The starting design was a 94-residue minibinder with four helices, modelled against a protein adenylyltransferase with its third helix supplying much of the interface.

The target sequence was: MKLSDIKTKSIPILKKHGIKKAAIFGSYVRGEETKESDIDLLVEFIDVKNKSLLDLIGLEQELEEFFNKKVDVITYNSIHPLLKDYILGEQEVFYEEEY

The binder began as: SNKPLKLKNVSEADFRELVRLVAKAMGWDPKKFGEAFMKEFPKYSEKQKDRIFNALVFKGRKLIELLKKVGKGKSLQNIKRGLQRLLKKIEAAN

Modelled complex:
Amino acid sequence: MKLSDIKTKSIPILKKHGIKKAAIFGSYVRGEETKESDIDLLVEFIDVKNKSLLDLIGLEQELEEFFNKKVDVITYNSIHPLLKDYILGEQEVFYEEEY
Amino acid sequence: SNKPLKLKNVSEADFRELVRLVAKAMGWDPKKFGEAFMKEFPKYSEKQKDRIFNALVFKGRKLIELLKKVGKGKSLQNIKRGLQRLLKKIEAAN
């Protein structure tokens, strides 16, 4: 599975789940991925105030079913500052809703 | 990691703590985010509950690895240690 395939093929699912911005981070961005590597995504929901951990898990499960790989999703809007600095330092944004 | 865990082998208190610690580690308000989770979770079938539970365990493991890379912040290291102890307890119960 190539990074470009993850970016392009995830977008319809991301839109379905009300995501307005998405980035990849982790091993795929660093070029260190293996067949066992997870897909690590950072997202922003359009309507974050009505979202729970179950909404994140639901998105992860649909992406996992589609890619046949483990997917870990973290959100921009509530991540700890120290985690945010680390993740933002390696993120590669590939989707952002246009206005 | 390798073998699916069963929620039935985990106390309600430990499961609630897993939800709380995962929410805290992500920077989410545990009351707002965790309580919404706990309101909806009972509505799922037993098979779905086990899938959700194992997804939480996986997310907890990923958060531990991320928190190891950050290396700073007493609050984050306390969350990491709490997750490590809890997951070890949950895994031992399975």

Binder V22, F37, I52 and L56 gathered around a hydrophobic patch formed by target L53, L54 and I57, with binder W28 alongside. Binder K59 and K62 paired with acidic side chains, while binder L66, V70 and L76 covered a second hydrophobic patch around target L82, L83 and Y86. All structures and binding changes here came from computation, with nothing measured at the bench. Each trial mutated the best binder so far, the baseline.

Trial 1 combined K59->F and K62->N. K59 had formed salt bridges with target E60 and D72, and K62 with target D38 and D40. Predicted affinity decreased sharply, and the variant could not be placed reliably. Removing positive charges from this acidic surface was the likely cause, though neither was removed alone.

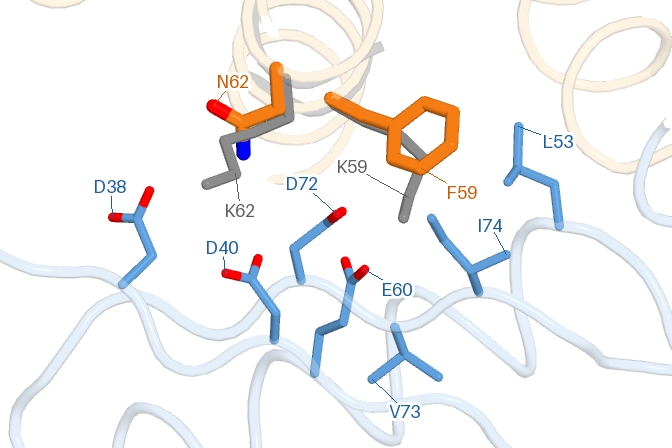
K59->F and K62->N are overlaid on the baseline pose near target D38, D40, E60 and D72, with old side chains gray, new ones orange and target residues blue. Here and below, any dashes link polar atoms that lie close in one sampled model; a bond that most other predictions lack is treated as absent in the text.

Trial 2 made A23->L in the first helix, where alanine had no consistent contact with the target. The variant was predicted to bind far better and became the baseline. The leucine reached target L53, probably filling space that alanine left empty. Nearby, binder M26 left target L56 and gained a backbone hydrogen bond with target H80.

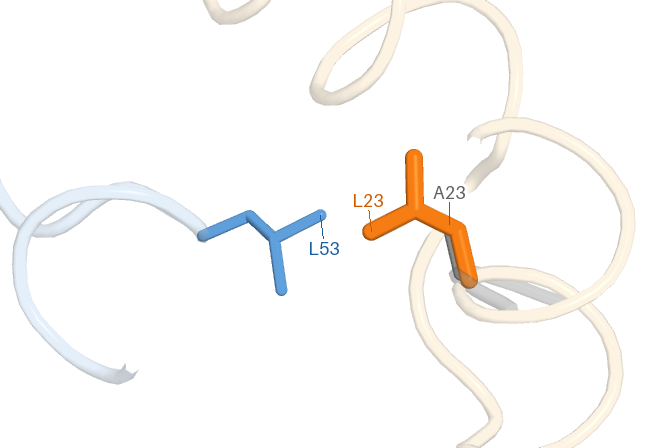
A23->L is shown beside target L53.

Trial 3 paired E12->K with S75->E, in the first and fourth helices, where neither residue had engaged the target. Both together were predicted to be tolerated, with little change, and were not kept. K12 stayed clear and E75 only grazed target H80, so both probably lay too far out to matter much.

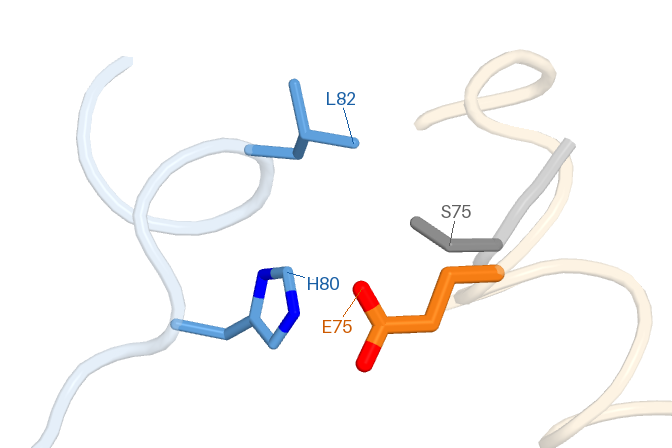
S75->E is shown with target H80 and L82.

Trial 4 put F58->D and L66->F into the third helix. F58 had rested against target D38, K70 and D72, and L66 against target Y86. The predicted effect was strongly negative. D58 formed a salt bridge with target K70 and F66 met target L83, Y86 and I87, but binder K62 lost its bridge to target D40. A carboxylate among the target's acids may have been a poor exchange for the ring.

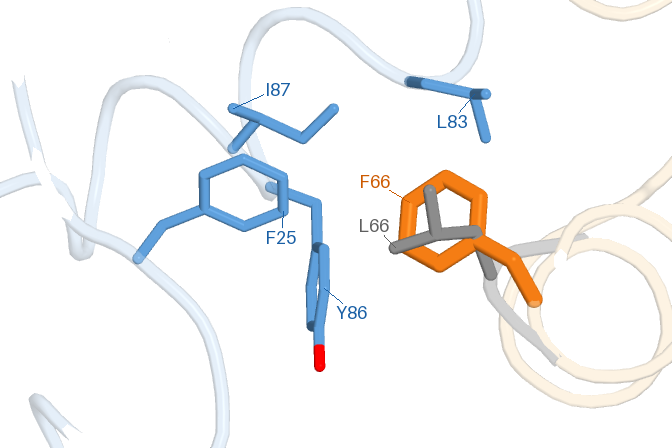
L66->F is shown among target F25, L83, Y86 and I87.

Trial 5 tried L56->K and F58->L. Binder L56 had nestled against target L53 and I57, while F58 lay over target D38, K70 and D72. This was a much poorer predicted binder, with no dependable placement. Burying a charge in the hydrophobic patch plausibly hurt, as might losing the ring.

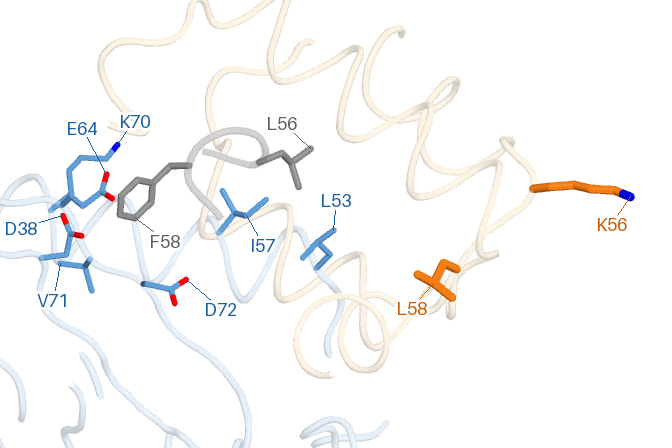
L56->K and F58->L are overlaid on the baseline pose near target L53, I57, D38, K70 and D72.

Trial 6 joined G27->L, in a loop skimming target S78 and H80, with L56->Y, at the contact with target L53 and I57. The pair was predicted to be severely damaging. No trustworthy arrangement emerged, so the explanation remained a guess: tyrosine may have been too bulky, or the loop may have needed glycine's flexibility.

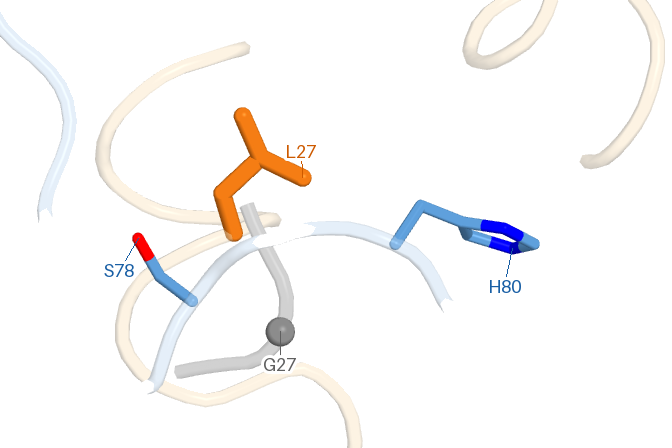
G27->L is shown near target S78 and H80.

Trial 7 introduced L23->F and F58->Y, enlarging the residues facing target L53 and target D38, K70 and D72, respectively. Predicted affinity decreased greatly. Yet both kept their partners, and Y58 added a hydrogen bond to target D38. The contacts did not explain the loss.

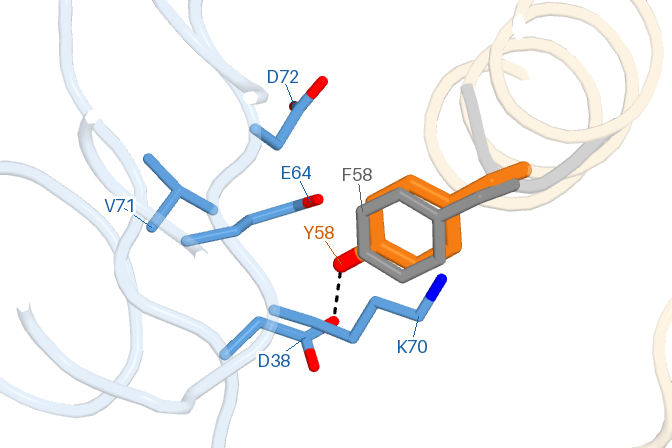
F58->Y is shown with target D38, K70 and D72.

Trial 8 combined L56->G and V70->L. The leucine had touched target L53 and I57, and the valine target L83 and Y86. The variant was predicted to bind far worse, and its position on the target was uncertain. Glycine removes a side chain and tends to destabilize helices, making it the likelier culprit, though this was not isolated.

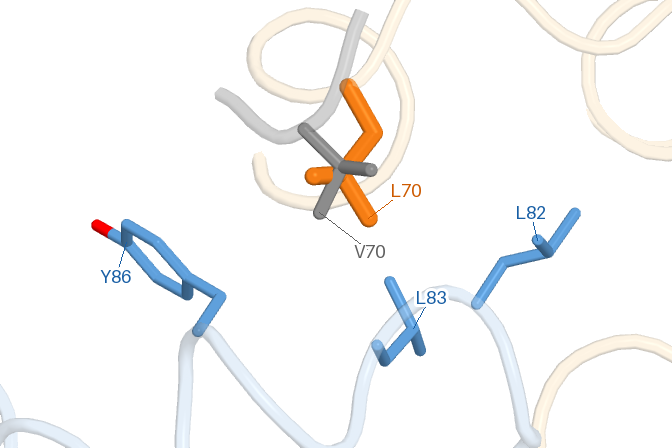
V70->L is shown beside target L82, L83 and Y86.

Trial 9 made F33->E alone, replacing a second-helix ring that only brushed target K51. Predicted affinity was essentially unchanged, and the baseline stayed. The glutamate lightly touched target S52 and L53, suggesting a rim position where the ring contributed little.

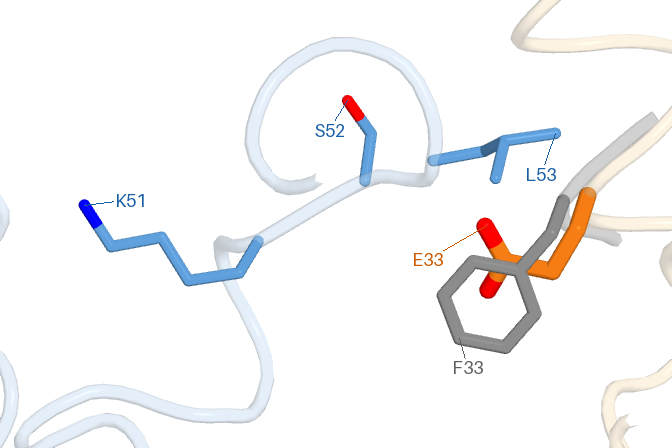
F33->E is shown near target K51, S52 and L53.

Trial 10 brought in V19->Y and F33->Y, where the old residues had glancing contact with target L53 and K51, respectively. The predicted effect was large and negative. Y19 pressed against target L53, Y33 found no lasting partner, and binder F37 lost contact with target L53. The larger residue at 19 may have crowded an already occupied patch.

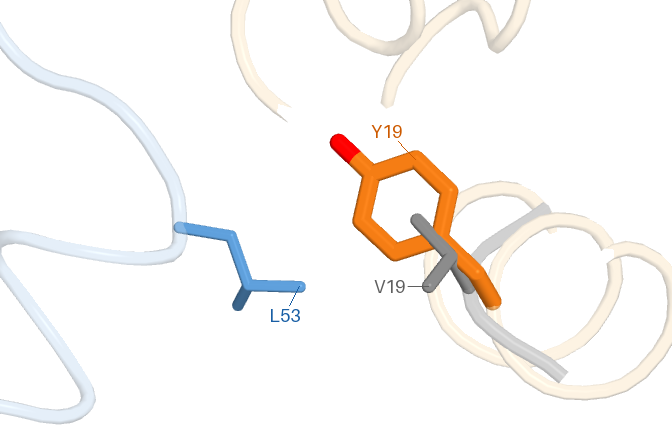
V19->Y is shown beside target L53.

Trial 11 paired M26->Y with W28->H. M26 had touched target L53 and the backbone of H80, while W28 spread over target S52, L53 and L56 and hydrogen-bonded to target T75 and S78. The result was a poorer predicted binder. Y26 shifted toward target I74 and S78, and H28 scarcely reached target N77. Histidine was probably too small to cover the tryptophan's surface.

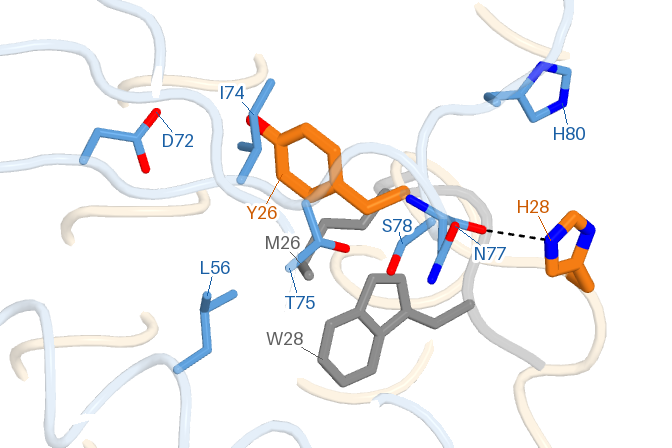
M26->Y and W28->H are shown with target L56, I74, T75, N77 and S78.

Trial 12 tried F58->N, at the contact with target D38, K70 and D72, together with A92->K, away from the interface. Predicted affinity decreased steeply. N58 kept only a faint touch on target K70, and K92 remained uninvolved, making lost aromatic packing the likelier reason.

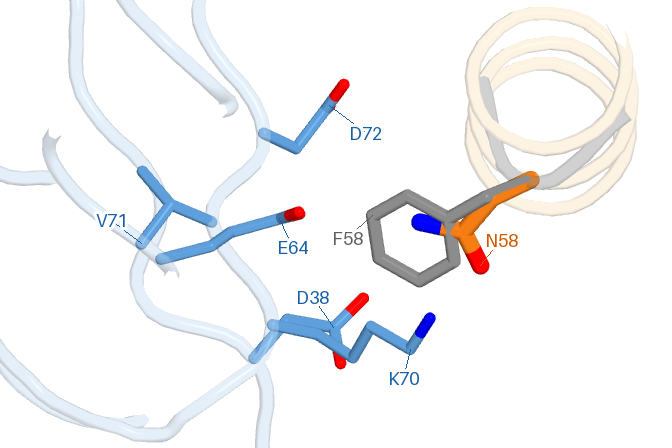
F58->N is shown near target D38, K70 and D72.

Trial 13 combined L67->I and S75->E. L67 had leaned on target L83, while S75 had no regular partner. The pair was predicted to be advantageous and entered the baseline. I67 and E75 only brushed target L83 and H80, respectively, but binder L66 now met target L83 and binder K72 met target L82. The benefit may have come from these neighbours resettling, and neither mutation could be credited alone.

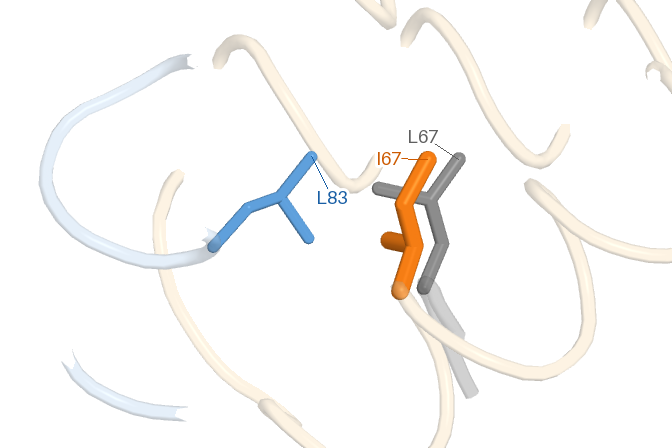
L67->I is shown beside target L83.

Trial 14 made I52->W and L56->G, a helical turn apart. I52 had contacted target L54 and I57, and binder L56 target L53 and I57. The variant was predicted to bind much worse and had no well-defined docking. Adding bulk at one position while emptying the other probably spoiled the hydrophobic fit.

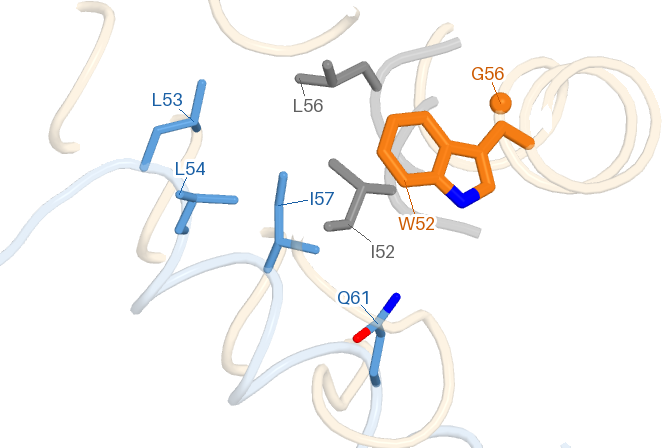
I52->W and L56->G are overlaid on the baseline pose near target L53, L54, I57 and Q61.

Trial 15 introduced A25->E and I52->R. A25 had just reached target H80 and L83, while I52 sat against target L54 and I57. The combination was predicted to be highly damaging. E25 hydrogen-bonded to target H80 and R52 to target Q61, but these polar contacts apparently could not repay the lost hydrophobic packing. Binder W28 also lost its hydrogen bond to target T75.

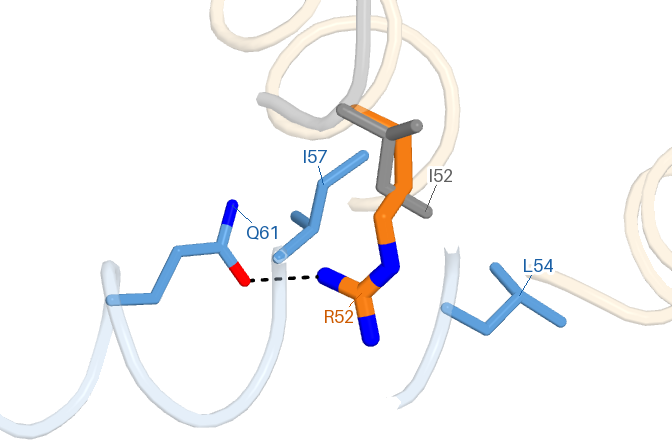
I52->R is shown with target L54, I57 and Q61.

Trial 16 joined F33->E with L63->F, where the old residues had only grazed target K51 and I74, respectively. Predicted affinity increased, and both were carried forward. E33 stayed at the rim, while F63 settled against target I74 and L83. Since F33->E alone had changed little on an earlier baseline, the longer reach of F63 probably supplied the gain.

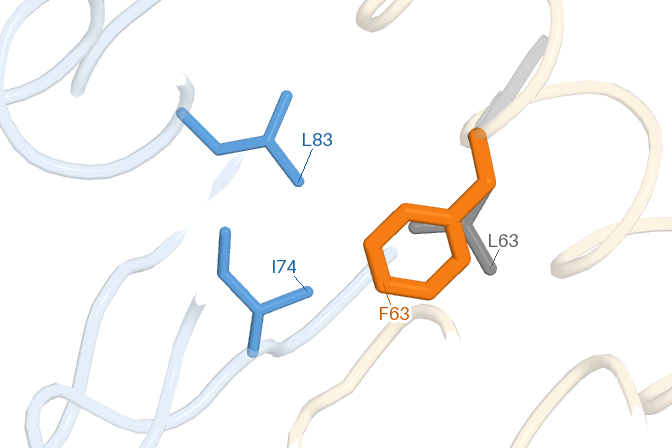
L63->F is shown with target I74 and L83.

Trial 17 paired W28->F with L76->I. W28 had covered target S52, L53 and L56 and hydrogen-bonded to target T75, while L76 touched target H80, L82 and L83. The predicted effect was negative. I76 kept its partners, but F28 lay against target S78 instead. As with histidine, a smaller ring seemed unable to stand in for tryptophan.

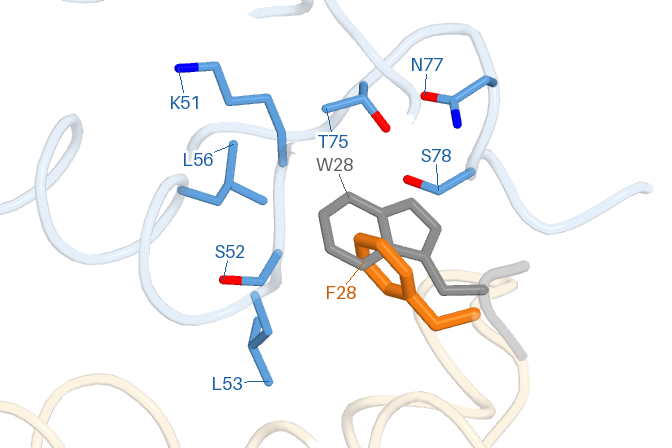
W28->F is shown among target S52, L53, L56, T75 and S78.

Trial 18 combined F37->M and K72->G. F37 had spanned target L53 and L54, and K72, in a loop, had touched target L82. This was a far poorer predicted binder. M37 retained only target L54, G72 lost contact, and binder W28 let go of target T75. Thinner packing at both hydrophobic patches was a plausible cause.

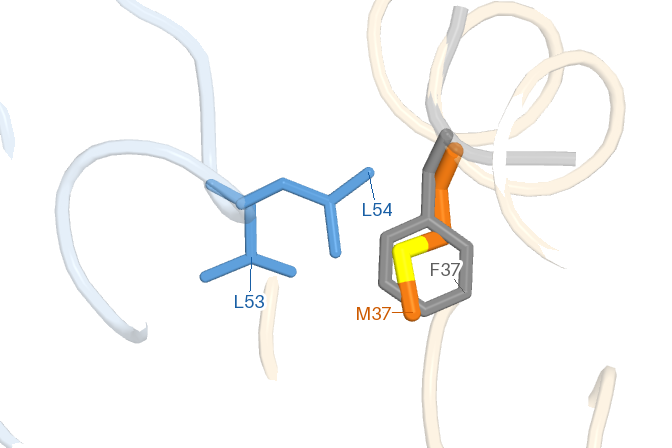
F37->M is shown beside target L53 and L54.

The best design overall came from trial 16, carrying A23->L, F33->E, L63->F, L67->I and S75->E. It was predicted to bind far better than the start, with a confidently modelled interface.

Its sequence was: SNKPLKLKNVSEADFRELVRLVLKAMGWDPKKEGEAFMKEFPKYSEKQKDRIFNALVFKGRKFIELIKKVGKGKELQNIKRGLQRLLKKIEAAN

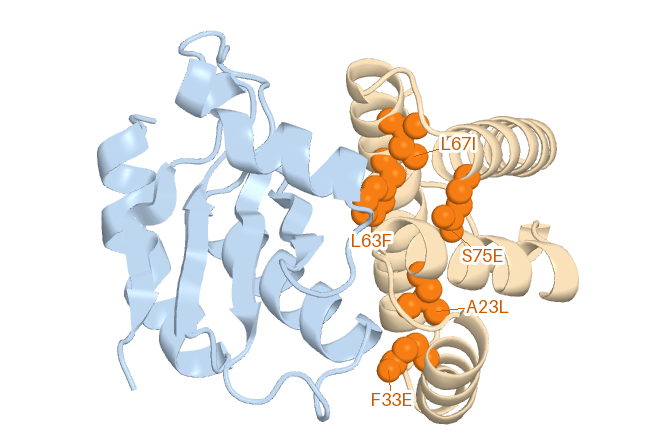
The final complex is shown with the target pale blue, the binder pale orange and side chains that differ from the start as orange spheres.

For this target, the predictions favored closely fitted hydrophobic side chains on either side of a charged centre. Around target L53, L54 and I57, that meant binder L23, F37, I52 and L56, with binder W28 offering a broad ring and a hydrogen bond to target T75. In the centre, it meant binder K59 and K62 facing target D38, D40, E60 and D72, beside a phenylalanine at binder position 58. Toward target I74, L82, L83 and Y86, it meant binder F63 together with L66, V70 and L76. The binder's rim positions 33 and 75 accepted glutamate.

The predictions disfavored removing the central lysines, shrinking binder W28, replacing binder F58, or putting charge or bulky rings at binder positions 52 and 56, or glycine at 56. Those warnings all came from paired mutations, so individual blame remained uncertain. Extra size was favored where a hydrophobic side chain could close a gap, as with binder L23 and F63, whereas variants that traded established packing for a new polar contact fared worse.